Researcher: The target is an alcohol dehydrogenase zinc-binding domain-containing protein from Salinisphaera.

Target sequence: MERIFISRVIHASPDAVWAVLRDFNGMPEWHPAIADSTIEDGRAADAVGCVRSFHLADGAHLREQLTELSDANRRMRYIILDSPMPVTGYDASIEVLPITEDGGSLVVWTAEFEVPATEAEAMVETVSDGVFRAGLAAIAARLE

Starting minibinder: RPLPEGDVDEEALELLLDFLYMFALARYKRRFGPDAPPPSKAEEAAFKAKLRVRVRALERRRAQ

Predicted starting complex, target first:
């Protein structure tokens, strides 16, 4: 079982940050690795159980299912349904916490998953310090 | 000595390109079989260089 924990202070209100993150279909608008995304079966992007079908910038295709969306807690969870990588049990969460001292936000992005041992170190490093870090940096650049 | 802001952003970009390459390699193996010869280091570098340009272009457009 591999585990990832990435956090970032973003100098914008929790509501502003959450508005970007809560759009499950919105990754192409902020994440530099995502080329396009659609929600399957014409479902709403905030409907728990909906599936985003999307391509990475290189053309790789993934499908992910929204398993939790809480506006009250500014929290979502999602799992991978289909991926070119042999990933199983992928379960990720994104949460926006208020920093009461200055009105800013702490964003926490976590994941856990299984991959073959030969892939594990590289997968953890690239998802953690590549994908999650780059995504939060892009949101910070958009909102600060 | 503290790292310049640009160096930190560049490190994250390099790891993002590694991520994209891993998925491209996985698709290559599905298409040509697990015994297909892996791309060379030069081919990997060329692939990442092309993707770097695309990723930077997407970042610039989305920041506007």
């Amino acid at each position: 079982m591999e585990r990832i924990f990435i956090s970032r202070v973003i100098h914008a209100s929790p509501d502003a940050v959450w508005a970007v993150l809560r759009d499950f279909n919105g990754m192409p608008e902020w994440h530099p690795a995502i080329a396009d995304s659609t929600i399957e079966d014409g479902r709403a992007a905030d409907a728990v159980g909906c599936v985003r079908s999307f391509h990475l910038a290189d053309g790789a295709h993934l499908r992910e299912q929204l398993t939790e969306l809480s506006d009250a807690n500014r929290r979502m969870r999602y799992i991978i349904l289909d991926s070119p990588m042999p990933v199983t049990g992928y379960d990720a969460s994104i949460e926006v916490l208020p920093i009461t001292e200055d009105g800013g936000s702490l964003v926490v992005w976590t994941a856990e998953f299984e991959v073959p041992a030969t892939e594990a170190e590289a997968m953890v490093e690239t998802v953690s310090d590549g994908v999650f870090r780059a995504g939060l940096a892009a949101i910070a650049a958009r909102l600060e | 000595r503290p790292l310049p802001e640009g160096d930190v952003d560049e490190e994250a970009l390099e790891l993002l390109l590694d991520f994209l390459y891993m998925f491209a390699l996985a698709r290559y193996k599905r298409r040509f079989g697990p015994d297909a010869p892996p791309p060379s280091k030069a081919e990997e570098a060329a692939f990442k260089a092309k993707l770097r340009v695309r990723v930077r272009a997407l970042e610039r457009r989305r920041a506007q």

Modeller: All structures and binding effects here are computed predictions, so experiments might show something different.

Researcher: The first variant is Leu15Ala, in the binder's first helix, where the leucine rests against the target's Glu125 and Asp129. What happens?

Modeller: It is predicted to be neutral, so the starting design remains the baseline. Alanine keeps Asp129 but loses Glu125, and a few contacts elsewhere go too, apparently at little cost.

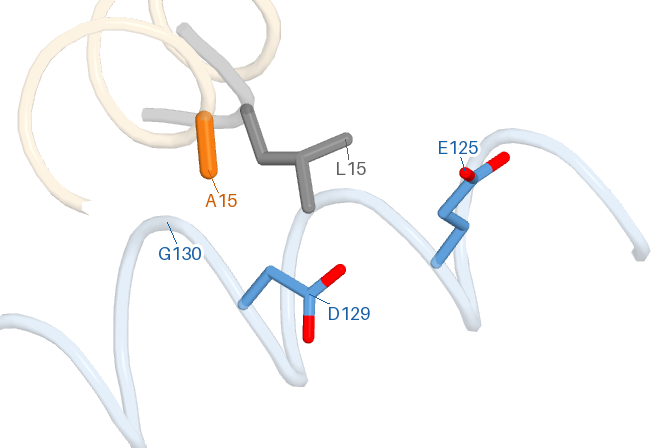
Leu15Ala beside Glu125, Asp129 and Gly130, with the old side chain gray, the new one orange and target residues blue. Only one of the repeated predictions is pictured each time, with dashes for its possible hydrogen bonds; some don't hold up in repeat predictions, and the text doesn't count them.

Researcher: What about Val55Phe, in the second helix? The valine touches the target's Pro32.

Modeller: The calculation disfavors it. No reliable pose emerges, but the ring may be too bulky for that spot.

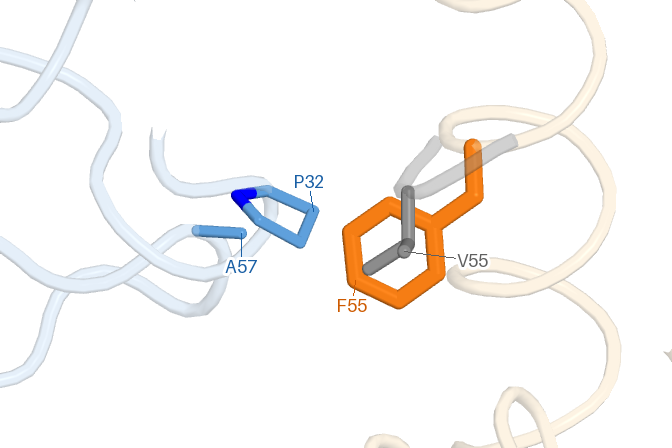
Val55Phe with the target's Pro32 and Ala57.

Researcher: Binder Leu16 sits among the target's Pro32, Ala33, Gly130 and Val131. How does Leu16Arg fare?

Modeller: It is predicted to be deleterious. The binder's placement becomes uncertain, plausibly because this nonpolar patch cannot compensate a buried charge.

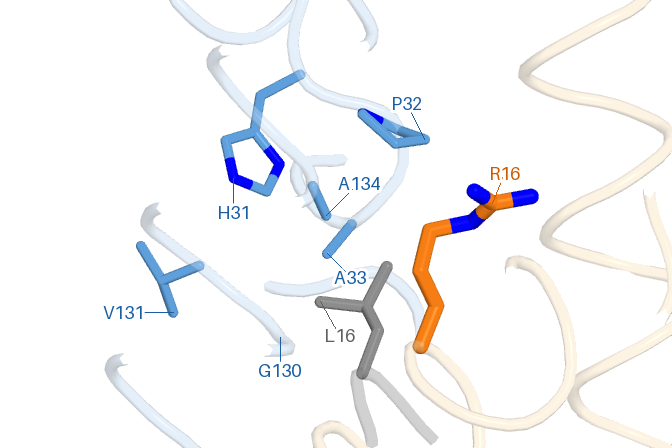
Leu16Arg with the target's Pro32, Ala33, Gly130 and Val131.

Researcher: And Ala24Asn, where the first-helix alanine only grazes the target's Asp58?

Modeller: That is disfavored by the calculation. There is no dependable pose, and so faint an original contact doesn't explain the loss.

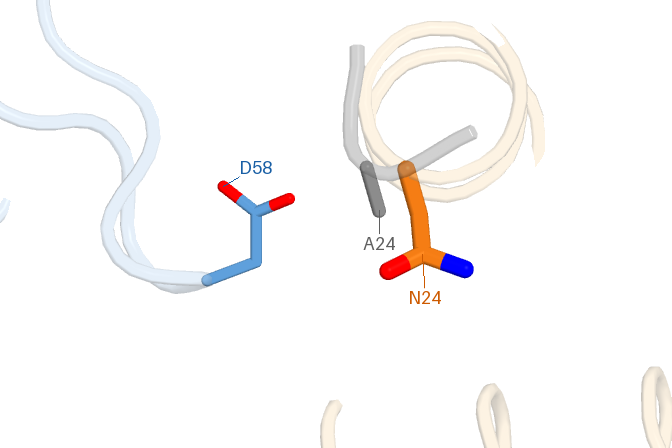
Ala24Asn beside the target's Asp58.

Researcher: What does Leu16Lys do, replacing the leucine that meets the target's Pro32, Ala33, Gly130 and Val131?

Modeller: It is predicted to be strongly deleterious. Its contacts can't be assigned, but together with arginine it suggests that this patch rejects long, positively charged side chains.

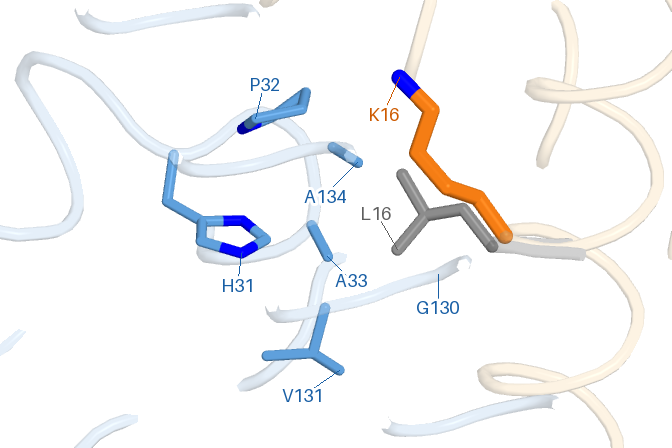
Leu16Lys with the target's Pro32, Ala33, Gly130 and Val131.

Researcher: In the first helix, Arg30 hydrogen-bonds to the backbone of the target's Ser83 and leans on Pro84. What about Arg30Asn?

Modeller: This mutation is predicted to be beneficial and enters the baseline. Asparagine bonds to the backbone of Pro84 instead. A shorter side chain may give up less flexibility in making such a bond.

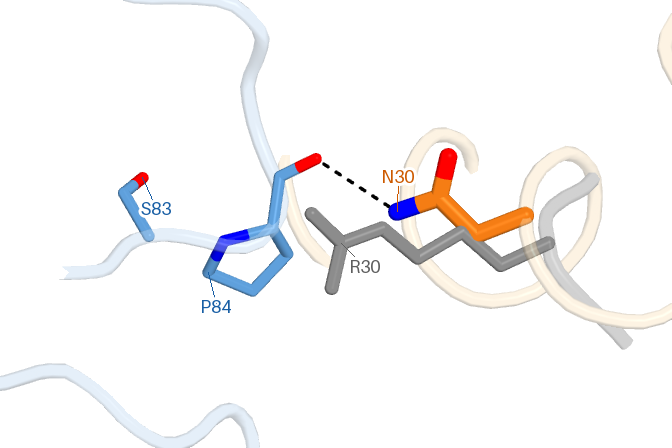
Arg30Asn beside the target's Ser83 and Pro84.

Researcher: Phe19Glu changes a first-helix ring lying against the target's Leu56, Thr126, Val127 and Val131. The result?

Modeller: The calculation strongly disfavors it and gives no trustworthy pose. Glutamate probably sacrifices the ring's hydrophobic packing while bringing a charge onto a largely nonpolar surface.

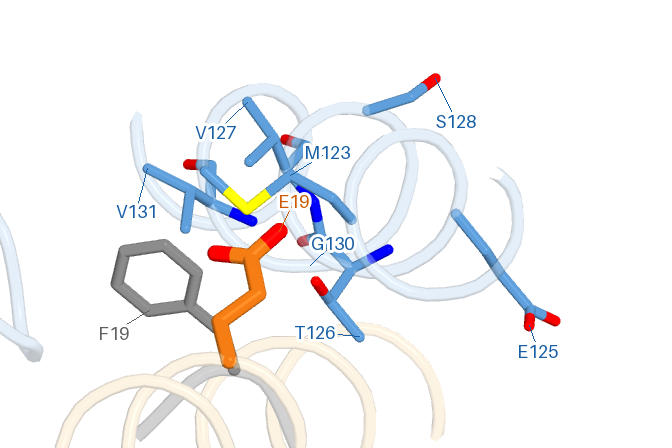
Phe19Glu, laid onto the earlier design's pose, near the target's Thr126, Val127 and Val131.

Researcher: And Val8Phe, at a binder loop position with no steady target contact?

Modeller: It is predicted to be neutral, and valine stays. The ring finds no lasting partner either.

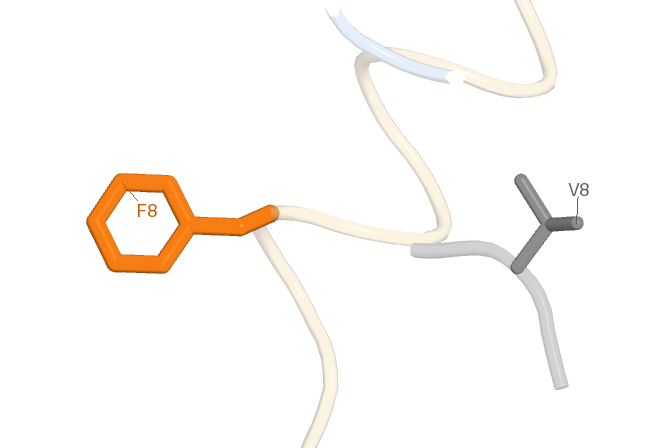
Val8Phe, with the old binder laid onto the new pose and no target residue close enough to draw.

Researcher: Binder Met22 reaches from the first helix to the target's Ala122 and Met123. How does Met22Val do?

Modeller: It is predicted to be deleterious. Valine touches Ala122 and Thr126 but misses Met123, the pose shifts, and binder Leu15 and Leu16 lose contacts. It likely lacks methionine's reach.

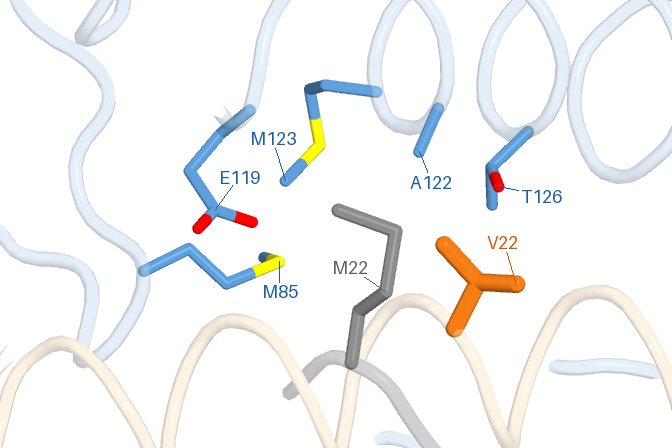
Met22Val with the target's Met85, Ala122, Met123 and Thr126.

Researcher: What about Leu15Phe, at the leucine beside the target's Glu125 and Asp129?

Modeller: Favored by the calculation, it becomes the baseline. Phenylalanine meets the same residues. It may cover them more broadly, though the contacts alone don't explain the gain.

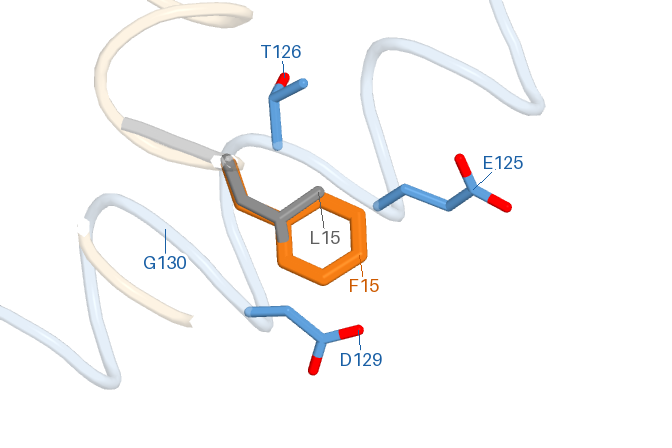
Leu15Phe with the target's Glu125, Thr126 and Asp129.

Researcher: Arg27, in the first helix, makes a salt bridge and a backbone hydrogen bond with the target's Asp58, and touches Gly59, Ala60 and Pro84. What follows from Arg27Val?

Modeller: The variant is disfavored by the calculation. The binder adopts a different pose, with valine against the target's Leu97 and Val108. That suggests arginine's polar bonds help hold the helix at its original site.

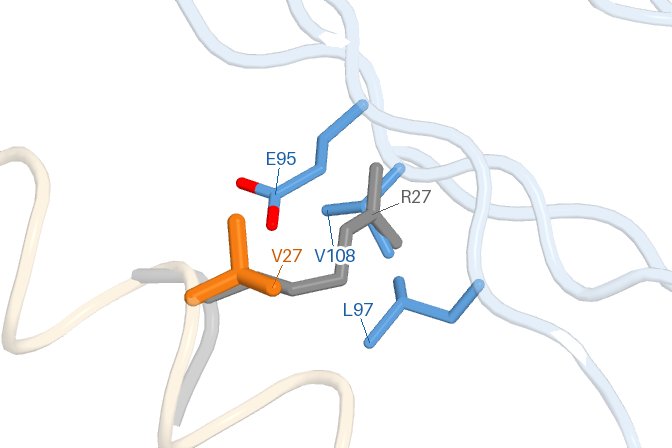
Arg27Val, with the old binder laid onto the new pose, near the target's Glu95, Leu97 and Val108.

Researcher: Met22Ala/Phe23Met changes two neighbors. Both touch the target's Met85 and Met123; the methionine also meets Ala122, and the phenylalanine Leu56, Leu62 and Pro84. How does the pair fare?

Modeller: It is predicted to be deleterious. Alanine only brushes the target's Thr126, while the new methionine keeps the ring's partners except Met123. Thinner hydrophobic packing is a likely cause, but this variant can't apportion the blame.

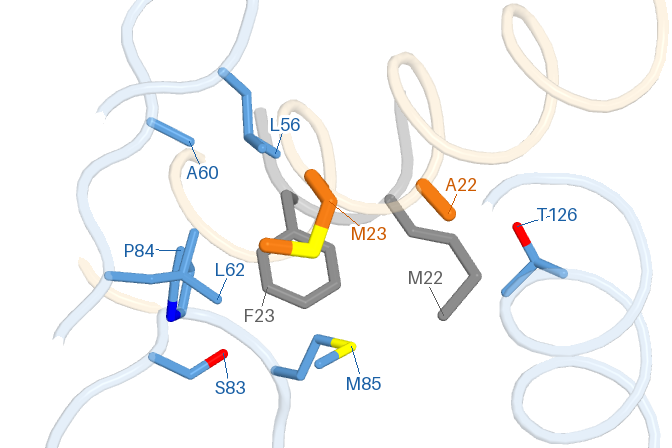
Met22Ala/Phe23Met with the target's Leu56, Leu62, Pro84, Met85 and Thr126.

Researcher: And Ala12Thr, early in the first helix, where alanine contacts the target's Arg133 and Ala134?

Modeller: The calculation favors it, so it is carried forward. Threonine keeps both partners, and binder Asp7 and Val8 now reach the target's Ala141 and Ala134, respectively. Binder Glu11 loses a salt bridge to Arg133, and Leu16 loses the target's Pro32. Closer seating of the loop may outweigh those losses.

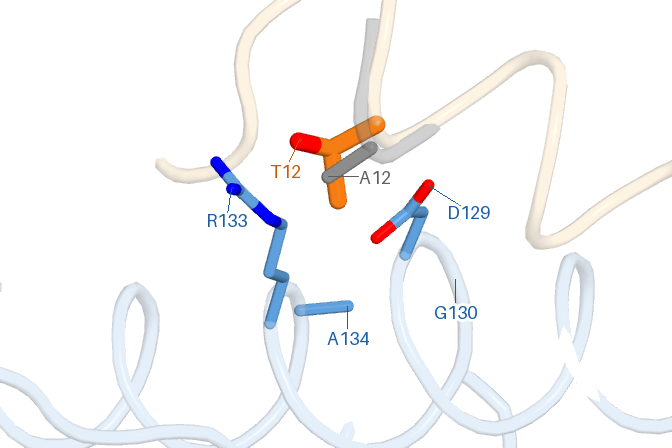
Ala12Thr beside the target's Arg133 and Ala134.

Researcher: Leu16Val/Leu51Met alters both helices. Leu16 now touches the target's Ala33, Gly130 and Val131, and Leu51 its Ala57 and Asp58. What is the outcome?

Modeller: The pair is predicted to be beneficial, and both join the baseline. Valine sits on the target's Pro32 and Ala33, while methionine keeps Ala57 and Asp58. Binder Phe19 gains the target's Ala33 and Gly130, the loop contacts rearrange, and Thr12 leaves the target's Arg133. The smaller valine may let Phe19 settle in, but neither mutation can be credited alone.

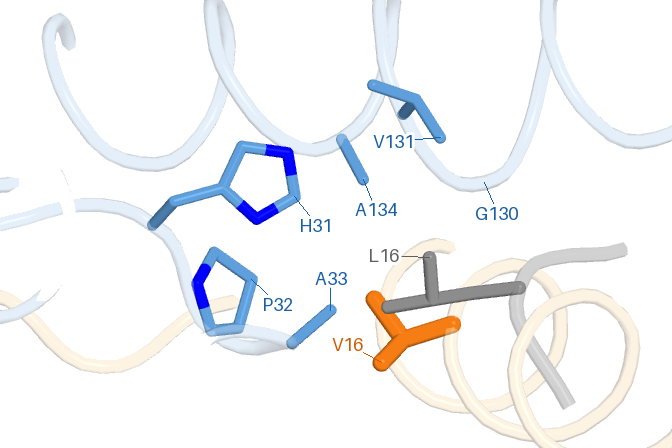
Leu16Val with the target's Pro32, Ala33, Gly130 and Val131.

Researcher: What about Met22Ala by itself? The methionine currently lies against the target's Met85, Met123 and Thr126.

Modeller: It is disfavored by the calculation. Alanine retains only Thr126. As with valine, a short side chain seems unable to reach the target's methionines.

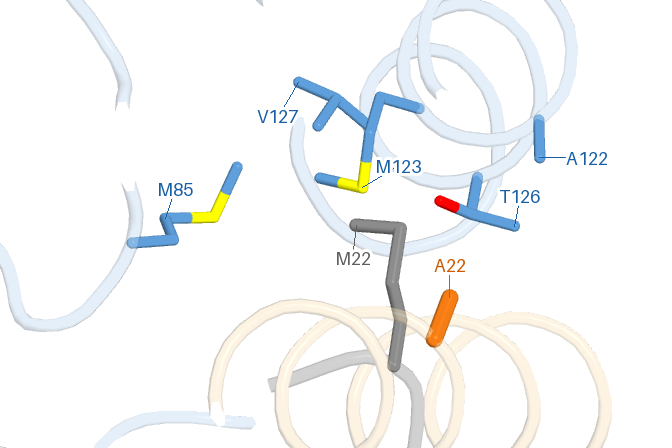
Met22Ala with the target's Met85, Met123 and Thr126.

Researcher: In Asp7Glu/Phe19Asp, the loop aspartate just skims the target's Ala141, while the ring contacts its Ala33, Leu56, Thr126, Gly130 and Val131. How does that go?

Modeller: It is predicted to be strongly deleterious, with no well-defined pose. Phe19Asp is the likelier cause, given the similar result for glutamate there, although Asp7Glu isn't assessed separately.

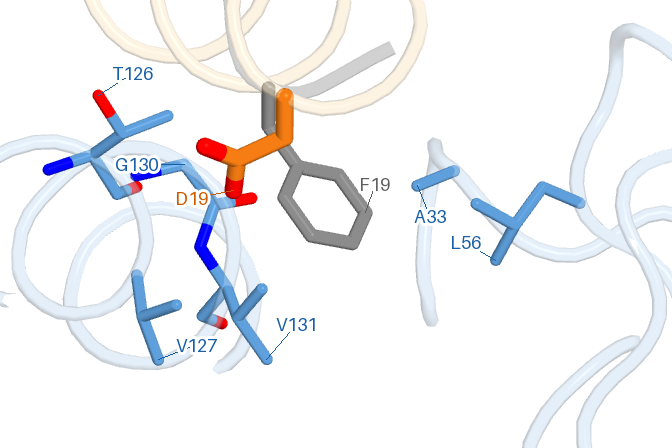
Phe19Asp, laid onto the earlier design's pose, near the target's Ala33, Leu56, Thr126 and Val131.

Researcher: Binder Phe15 now touches the target's Asp129. What does Phe15Ala do?

Modeller: The change is predicted to be neutral, so phenylalanine stays. Alanine still meets Asp129, and binder Arg27 gains a hydrogen bond to the backbone of the target's Asp58. The ring's earlier advantage may depend on the surrounding sequence, which has since changed.

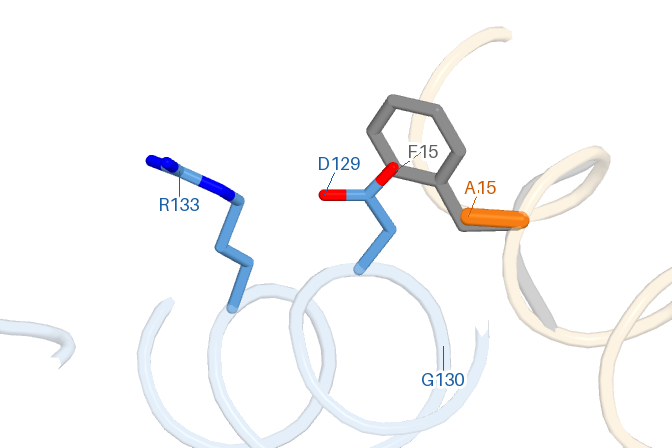
Phe15Ala with the target's Asp129, Gly130 and Arg133.

Researcher: Late in the second helix, Arg62 hydrogen-bonds to the target's backbone at Pro28, His31 and Ile34, and rests on Pro28 and Glu29. What about Arg62Phe?

Modeller: The calculation disfavors it. The ring lies against the target's Glu29 and Trp30 but cannot donate those hydrogen bonds. New contacts nearby, including a bond from binder Arg61 to the Pro28 backbone, apparently don't compensate.

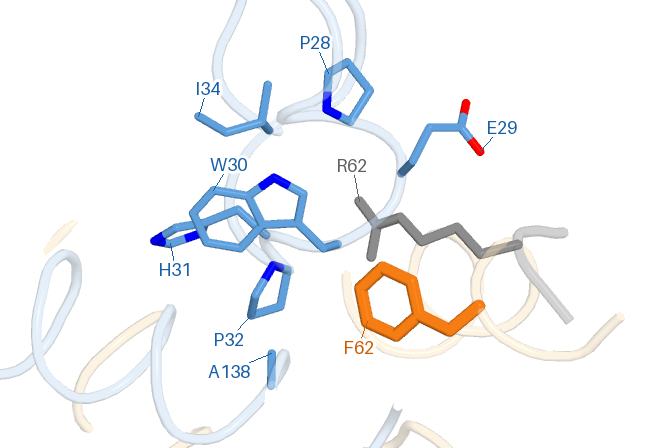
Arg62Phe with the target's Pro28, Glu29, Trp30, His31 and Ile34.

Researcher: And Glu5Asp, where the loop glutamate hardly reaches the target's Ala141?

Modeller: It is predicted to be neutral and isn't kept. Aspartate makes no persistent contact, and there was probably little to lose.

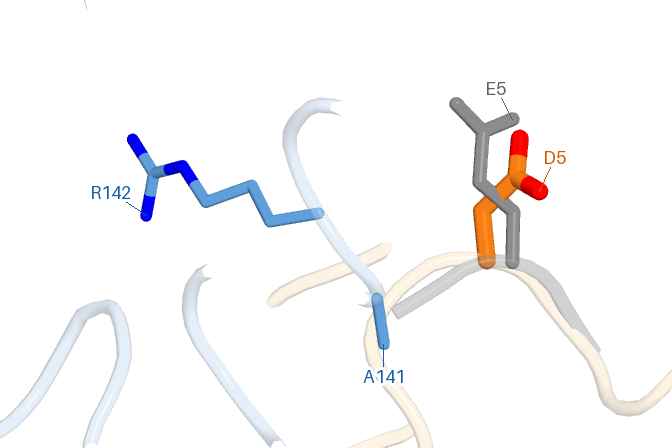
Glu5Asp near the target's Ala141 and Arg142.

Researcher: Which design is best overall?

Modeller: The one carrying Ala12Thr/Leu15Phe/Leu16Val/Arg30Asn/Leu51Met. The calculation strongly favors it over the start, and its interface is predicted with confidence.

Its sequence is: RPLPEGDVDEETLEFVLDFLYMFALARYKNRFGPDAPPPSKAEEAAFKAKMRVRVRALERRRAQ

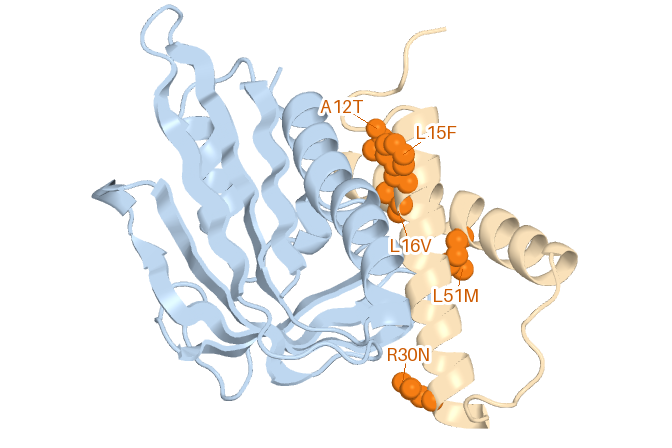
The final complex, with the target pale blue, the binder pale orange and side chains that differ from the start as orange spheres.

Researcher: So what does this target want from a binder?

Modeller: The predictions favor a hydrophobic face on the first helix. Phe19 covers the target's Ala33, Leu56 and Val131, a long Met22 reaches its Met85 and Met123, and Phe23 lies against its Leu56, Leu62 and Pro84, though that ring is never changed alone. Position 16 suits a nonpolar residue, with valine favored in combination with Met51.

Around that face, they favor polar anchors: Arg27 pairing with the target's Asp58, and Asn30 and Arg62 bonding to its backbone. Threonine is preferred to alanine at position 12. Position 15 is more forgiving, since phenylalanine beats leucine yet alanine is tolerated, and the mutations at loop positions 5 and 8 make little difference.

The predictions argue against positive charge at 16, negative charge at 19, short side chains at 22, asparagine at 24, a bulky ring at 55, and nonpolar replacements for the arginines at 27 and 62.